The target is a bacterial dTDP-4-dehydrorhamnose 3,5-epimerase.

Target sequence: MNKEETFIKDLVVLTPDVFEDSRGYFFEGYNKNKFSALGIAIDFVQDNQSFSQKGTLRGLHYQNPPYAQTKLVRVLQGEIMDVAVDLRKDSPTYGQHFGIKLTAENKKQLLVPQGFAHGFSVLSDTAVVMYKCDQFYNKASEGGIRFDDPTLQIDWGMDLKDAIVSDKDLILPGIADCNSEF

Starting nanobody, numbered sequentially along the chain: QLQLVETGGGLVKPGGSLRLSCVVSGFEIEESAMAWVRQAPGKELEWVSTIIVFSGSTYYEDSVRGRFTISTDNAKNTLYLQMSSLKPEDTAVYYCARGVLKGHLGIRGPGPWGQGTQVTVSS

Predicted complex (target, then binder):
Amino acid sequence: MNKEETFIKDLVVLTPDVFEDSRGYFFEGYNKNKFSALGIAIDFVQDNQSFSQKGTLRGLHYQNPPYAQTKLVRVLQGEIMDVAVDLRKDSPTYGQHFGIKLTAENKKQLLVPQGFAHGFSVLSDTAVVMYKCDQFYNKASEGGIRFDDPTLQIDWGMDLKDAIVSDKDLILPGIADCNSEF
Amino acid sequence: QLQLVETGGGLVKPGGSLRLSCVVSGFEIEESAMAWVRQAPGKELEWVSTIIVFSGSTYYEDSVRGRFTISTDNAKNTLYLQMSSLKPEDTAVYYCARGVLKGHLGIRGPGPWGQGTQVTVSS
Repeated sequence: MNKEETFIKDLVVLTPDVFEDSRGYFFEGYNKNKFSALGIAIDFVQDNQSFSQKGTLRGLHYQNPPYAQTKLVRVLQGEIMDVAVDLRKDSPTYGQHFGIKLTAENKKQLLVPQGFAHGFSVLSDTAVVMYKCDQFYNKASEGGIRFDDPTLQIDWGMDLKDAIVSDKDLILPGIADCNSEF
Repeated sequence: QLQLVETGGGLVKPGGSLRLSCVVSGFEIEESAMAWVRQAPGKELEWVSTIIVFSGSTYYEDSVRGRFTISTDNAKNTLYLQMSSLKPEDTAVYYCARGVLKGHLGIRGPGPWGQGTQVTVSS
């Protein structure tokens, strides 16, 4: 397991060690001991999985304390643009974002710490996305940032008119007006 | 008591202009995404344009870009579609709707919507 730092503190990219032979491949998507050796001591309590068609755009979402979530995001099938926005008020990168293509082929994962808004867009015909999180769902603590915030100018890797966005996500506030408590 | 009432349709010659209005009650358009969709006789619903009202972001189908303009008057809770350079192929019933981008229309219909307003472009 290889860890790469991004320009945003604690937001890291993980690449597994892949073992291939004539039958296919094998790798460990998560191994507690190997993650601890990289300095990632997170107690994941829930796995979430979604299936989405091309153009699906989910986010940007967070849960406020005390229900804040760390997410370890990976793609089981297809390709997504995965995006995280730093909402930690004391961070030198507050209000900045990072996007990365996560695919079944590249096997990369994004570790999104507590204090970030998270979303993704589906670039392939379909995608199966899985993430581990360290806190259970809590409806009352939910918040979000709209995907088309003009100050963030997130590149989702697609034409936004073609996006499939839930009614709830279409009306999320901009970063200046969101209810984050980080 | 959700209501969307479309007006402003009519008969117009090719090259002409019309302005469609949609008066909304039962929710605040300022807190919504609002769209125009249309249906020509015997054809499927076609997405025309969307405005995400709070942000002011606008989106257009390629065939109408540069000819149609979506806008709102939030004080009157009203959505508009200014149509210019009208063509016979623009003939349809036009509906306003909440919460629809082009990708959405392929998954689910818009809704709720009003009774629509007829636009006829003919010599």

All structures and binding effects described here were predicted by computation, and none was measured in a laboratory.

## Mutant 1: I52Y and K102E

In the starting nanobody, Ile52 of CDR2 rested against the target's Phe147, and Lys102 of CDR3 made a main-chain hydrogen bond with the backbone of target Lys161. With both replaced, predicted affinity fell sharply, and the starting design was kept. The mutant could not be placed reliably on the target. Tyrosine may have been too bulky beside Phe147, or glutamate unwelcome near the target's Asp162.

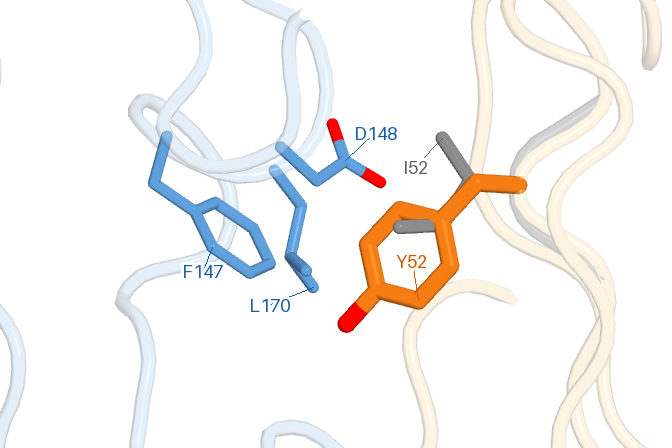
I52Y laid onto the earlier pose, with the old side chain in gray, the new one in orange and target Phe147, Asp148 and Leu170 in blue. These views use one predicted model apiece and draw its polar contacts as dashes; a bond that most other predictions lack is treated as absent in the text.

## Mutant 2: Y59N

Tyr59 of CDR2 hydrogen-bonded to the target's Asp148 while lying against its Leu160 and Lys161. Asparagine here was predicted to be severely damaging and was not retained. No convincing complex emerged, probably because a short amide cannot both reach the aspartate and cover the surface that the ring covered.

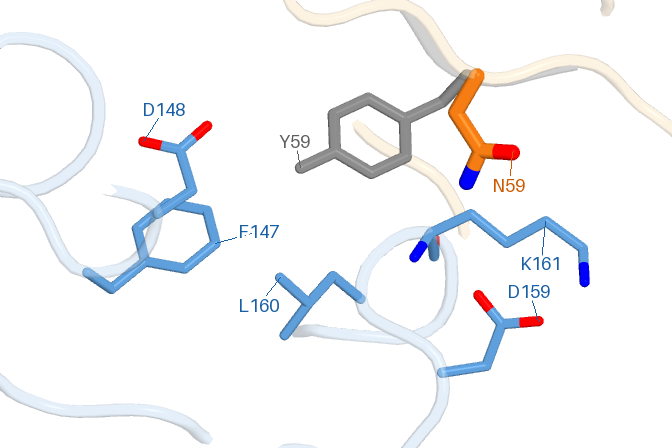
Y59N superimposed on the earlier pose, near target Asp148, Leu160 and Lys161.

## Mutant 3: G106R

Gly106, in CDR3, had no consistent contact with the target. Predicted binding improved with arginine, and this mutant became the best design so far. The new side chain only grazed the target's Lys54 and Asp162. The gain may reflect loose attraction to an aspartate-rich surface, or a less flexible loop once glycine was gone.

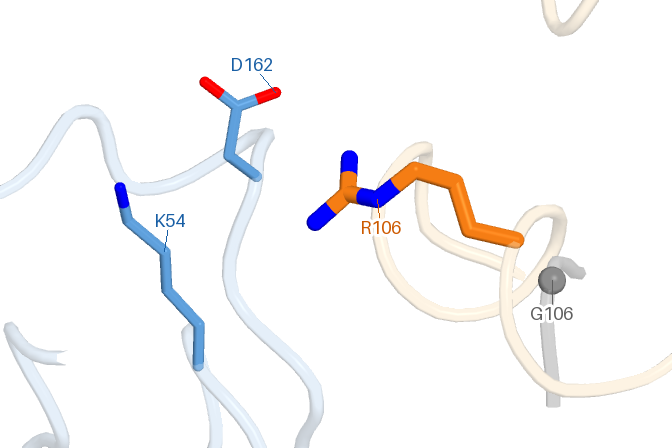
G106R with target Lys54 and Asp162.

## Mutant 4: S32R

Ser32 of CDR1 just brushed the target's Ile171. Its replacement by arginine left predicted binding essentially unchanged, so serine stayed. Arg32 found no lasting partner, and elsewhere the salt bridge between binder Arg108 and target Asp167 disappeared. That suggests neither the bridge nor the light contact at position 32 was essential.

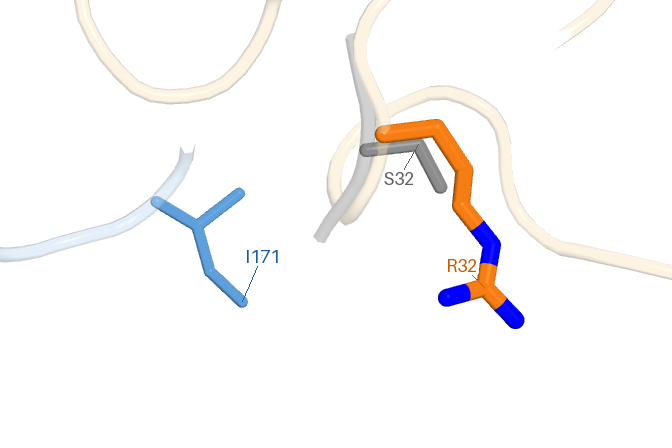
S32R beside target Ile171.

## Mutant 5: I52H and Y59M

In the best design so far, Ile52 sat against target Phe147 and Leu170, while Tyr59 bonded to target Asp148 and covered Leu160 and Lys161. The modelled interaction became much weaker when both were replaced, and the pair was dropped. There was no dependable pose to inspect. Methionine lacks the tyrosine hydroxyl, and histidine brings polarity to a hydrophobic patch, so either could have contributed.

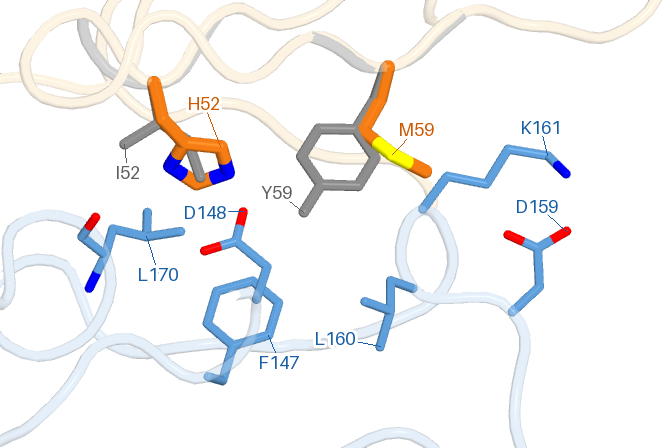
I52H and Y59M overlaid on the earlier pose, among target Phe147, Asp148, Leu160, Lys161 and Leu170.

## Mutant 6: S57Y, H104L and R106Y

The binder's Ser57 hydrogen-bonded to target Asp148. Its His104 lay against target Ile164 and Val165 and bonded to the Val165 backbone, while its Arg106 skimmed target Lys54 and Asp162. Together these replacements greatly reduced predicted binding, and none was kept. The mutant had no well-defined placement. Crowding at position 57 and loss of the histidine's hydrogen bond are plausible causes, but cannot be separated from removal of the arginine.

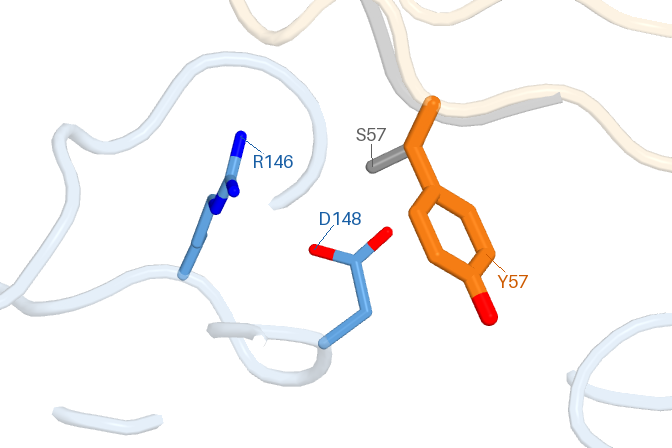
S57Y laid onto the earlier pose, next to target Arg146 and Asp148.

## Mutant 7: R106E

This replacement reversed the charge of binder Arg106, which lightly touched the target's Lys54 and Asp162. Predicted affinity fell, and arginine was retained. Glu106 made no persistent contact, and the backbone hydrogen bond between binder Gly103 and target Lys161 was lost. Repulsion from Asp162 may have shifted CDR3, which would explain how a peripheral side chain could affect main-chain pairing nearby.

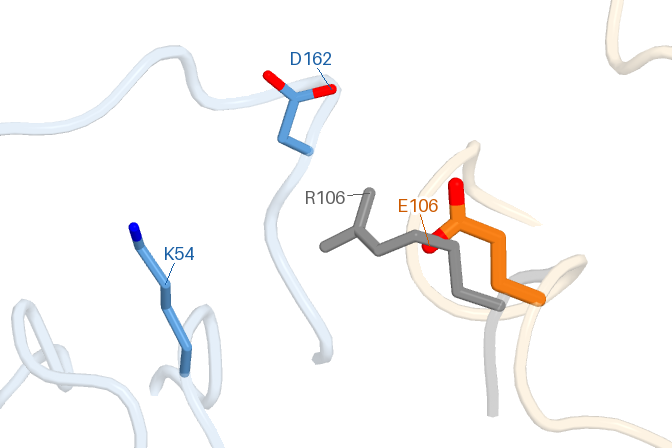
R106E with target Lys54 and Asp162.

## Mutant 8: A33V

Ala33 of CDR1 made only glancing contact with the target's Leu170. Valine was predicted to be highly damaging, so alanine remained. No trustworthy complex was obtained, and so faint a contact does not explain the size of the loss. Possibly the branched side chain had no room and disturbed the neighbouring binder loops.

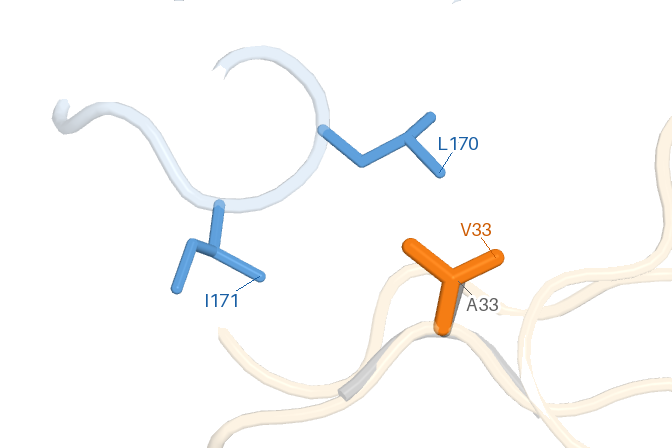
A33V superimposed on the earlier pose, with target Leu170 and Ile171.

## Mutant 9: K102R and I107D

Within CDR3, Lys102 leaned on target Lys161 and paired with its backbone, and Ile107 rested on target Ile164. The double replacement was predicted to be tolerated, but did not displace the best design so far. Arg102 preserved the lysine's contacts and added a salt bridge to target Asp162, although its charge also came close to that of Lys161. Asp107 only brushed target Gln53 and Ile164. A gain from the bridge may have been cancelled by poorer hydrophobic contact at position 107.

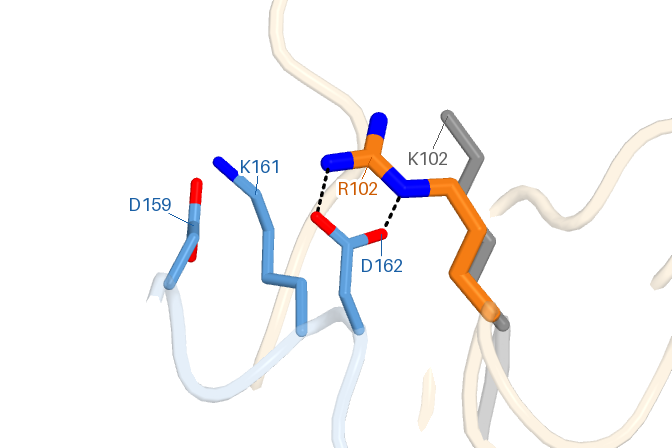
K102R with target Asp159, Lys161 and Asp162.

## Mutant 10: I52F, K102Y and H104L

The binder's Ile52 contacted target Phe147 and Leu170, its Lys102 ran alongside target Lys161, and its His104 engaged target Ile164 and Val165. Predicted affinity dropped steeply when all three were replaced, and the mutant was set aside. Its position on the target was uncertain. Leucine cannot reproduce the histidine's hydrogen bond, and either new aromatic ring might have fitted poorly.

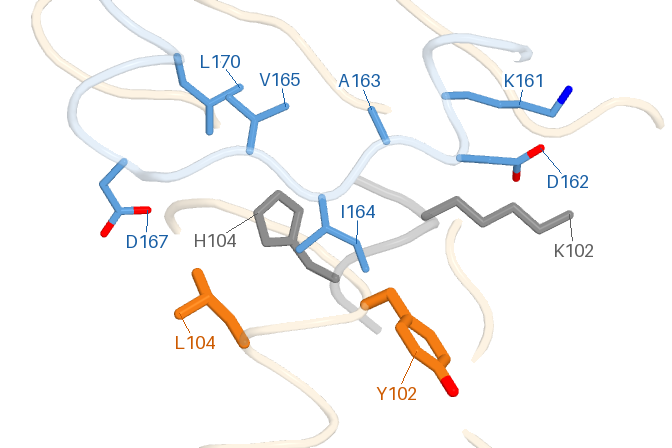
H104L and K102Y overlaid on the earlier pose, near target Lys161, Asp162, Ile164 and Val165.

## Mutant 11: S55E, H104W and I107T

Ser55 of CDR2 touched and hydrogen-bonded to target Arg146. In CDR3, His104 and Ile107 both lay against target Ile164, with the histidine also holding Val165. The modelled interaction got far weaker, and these replacements went no further. No new contacts could be assigned with confidence. Glutamate might in principle pair with Arg146, but any such benefit could have been outweighed by the bulk of tryptophan or the smaller hydrophobic surface of threonine.

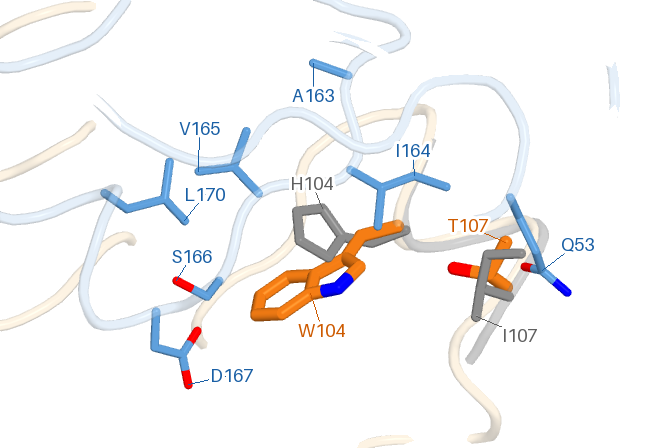
H104W and I107T with target Gln53, Ile164, Val165 and Asp167.

## Mutant 12: S55Q and R108Y

Binder Ser55 was hydrogen-bonded to target Arg146, and Arg108 of CDR3 formed a salt bridge with target Asp167. Predicted binding was greatly reduced in this mutant, so both original residues stayed. The complex did not settle into a reliable arrangement. The same bridge had vanished without apparent cost in mutant 4, so the longer side chain at 55 or the new ring at 108 may have mattered more than its loss.

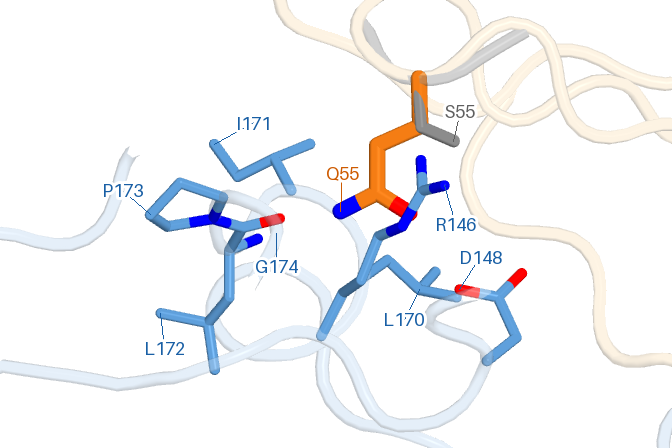
S55Q laid onto the earlier pose, with target residues including Arg146, Asp148 and Pro173.

## Mutant 13: F54S, K102R and R106K

Phe54 of CDR2 lay against target Pro173. In CDR3, Lys102 paired with target Lys161, and Arg106 grazed target Lys54 and Asp162. The combination was predicted to be advantageous and became the best design so far, carrying all three replacements forward.

Ser54 just reached target Ile171, and Lys106 had no regular partner. Arg102 again kept the contacts with Lys161, despite their like charges, and formed a salt bridge to Asp162. That bridge is the most visible explanation for the gain, although K102R was not tested alone.

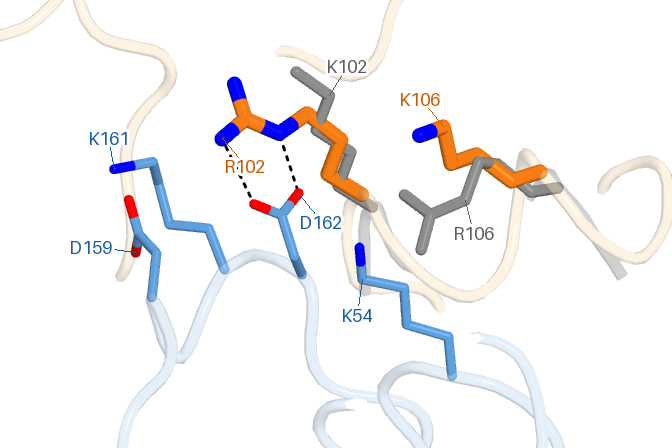
K102R and R106K with target Lys54, Asp159, Lys161 and Asp162.

## Mutant 14: S32T and K106R

The binder's Ser32 was in marginal contact with target Ile171, while its Lys106 had no stable contact. Predicted affinity rose with threonine and arginine in their places, making this the best design so far. Thr32 still only brushed Ile171, and the restored Arg106 skimmed target Lys54 and Ile164. These light contacts do not clearly account for the improvement, which could have come from either replacement.

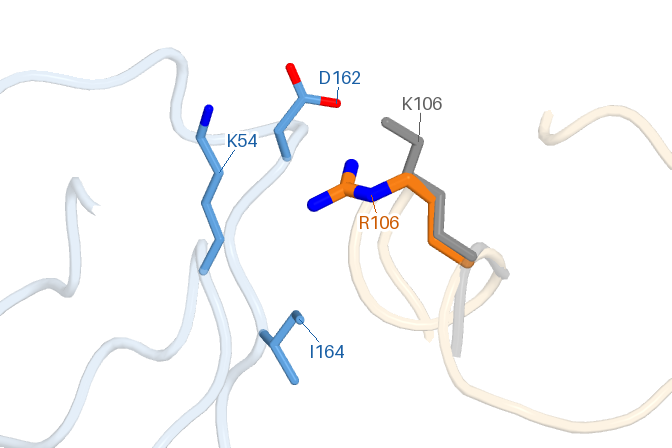
K106R with target Lys54, Asp162 and Ile164.

## Mutant 15: S57T, H104R and I107E

Binder Ser57 now hydrogen-bonded to both Arg146 and Asp148 of the target. In CDR3, His104 lay on target Ile164 and Val165 and bonded to the latter's backbone, and Ile107 also met Ile164. The modelled interaction weakened greatly, and the mutant was not adopted.

Thr57 held Arg146 but lost Asp148. Arg104 kept the bond to Val165 and gained a salt bridge to target Asp167, but gave up the histidine's close packing, while Glu107 scarcely reached Ile164. Elsewhere, binder Leu101 settled against target Leu170, but binder Ile52 and Ser55 lost their snug contacts with target Phe147 and Arg146, respectively. The new salt bridge apparently could not compensate for a looser fit across both loops.

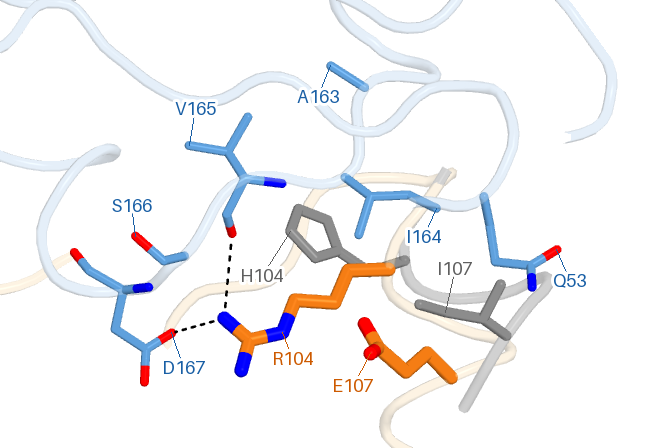
H104R and I107E with target Gln53, Ile164, Val165 and Asp167.

## Mutant 16: R102H

Binder Arg102 lay along target Lys161, paired with its backbone and formed a salt bridge with target Asp162. Histidine caused a large fall in predicted affinity, so arginine was kept. His102 retained only the backbone hydrogen bond. Because nothing else was replaced, this result shows that the side chain mattered in the model, probably through its reach and its dependable positive charge.

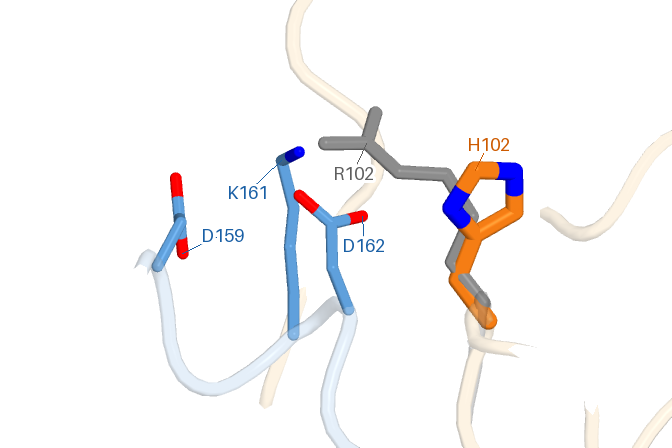
R102H with target Asp159, Lys161 and Asp162.

## Mutant 17: R102E and G103D

Arg102 and Gly103 of the binder both made main-chain hydrogen bonds with target Lys161, and the arginine also bridged to target Asp162. Making both acidic was predicted to be very damaging, and the best design so far stood. No credible pose was found. The carboxylates were probably repelled by the target's Asp159 and Asp162, and a side chain at 103 may also have obstructed the backbone pairing.

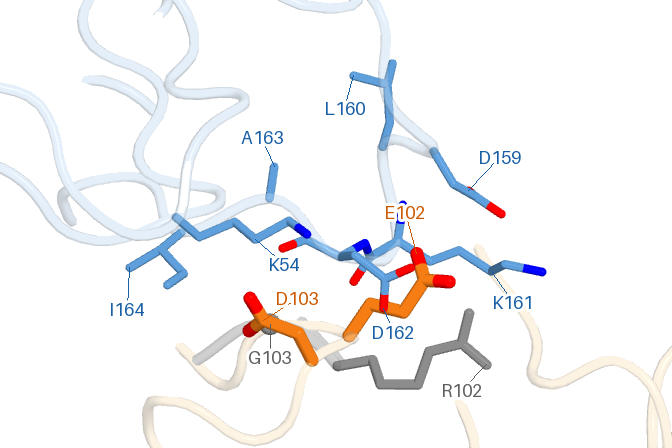
R102E and G103D superimposed on the earlier pose, near target Asp159, Lys161 and Asp162.

## The best design and what the target wants

Mutant 14 ranked highest overall, differing from the start by S32T, F54S, K102R and G106R. Its predicted binding was much stronger than that of the starting design, and its interface was modelled with confidence.

Final sequence: QLQLVETGGGLVKPGGSLRLSCVVSGFEIEETAMAWVRQAPGKELEWVSTIIVSSGSTYYEDSVRGRFTISTDNAKNTLYLQMSSLKPEDTAVYYCARGVLRGHLRIRGPGPWGQGTQVTVSS

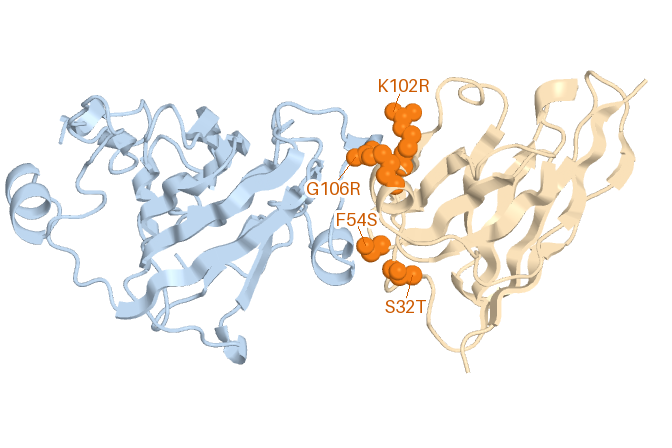
The whole final complex, with the target in pale blue, the binder in pale orange and the side chains that differ from the start as orange spheres.

In CDR2, the predictions favor a compact hydrophobic Ile52 against target Phe147 and Leu170, and the small hydroxyl side chains of Ser55 and Ser57 at target Arg146 and Asp148. Support for these three comes from their contacts and from combined replacements. The case for Tyr59 is more direct, since replacing it alone sharply reduced predicted binding. It offers both a hydrogen bond to target Asp148 and a ring to cover Leu160 and Lys161.

The target's Lys161 is a hub of the modelled interface, met by the binder's framework residues Trp47 and Asp62 and by its backbone at Arg102 and Gly103. The predictions favor a long, positive arginine at binder position 102 to reach target Asp162. They also appear to favor His104, which combines packing with a hydrogen bond to the target's Val165 backbone, and Ile107 against target Ile164, although aspartate at 107 was tolerated alongside K102R. At the peripheral binder position 106, arginine was preferred to glycine or glutamate.

The predictions argue against enlarging binder Ala33 to valine, shortening Tyr59 or Arg102, and placing acidic side chains near target Asp162. Every combination that put a ring at binder position 52 or replaced His104 also lost much of its predicted affinity, even when it gained a salt bridge.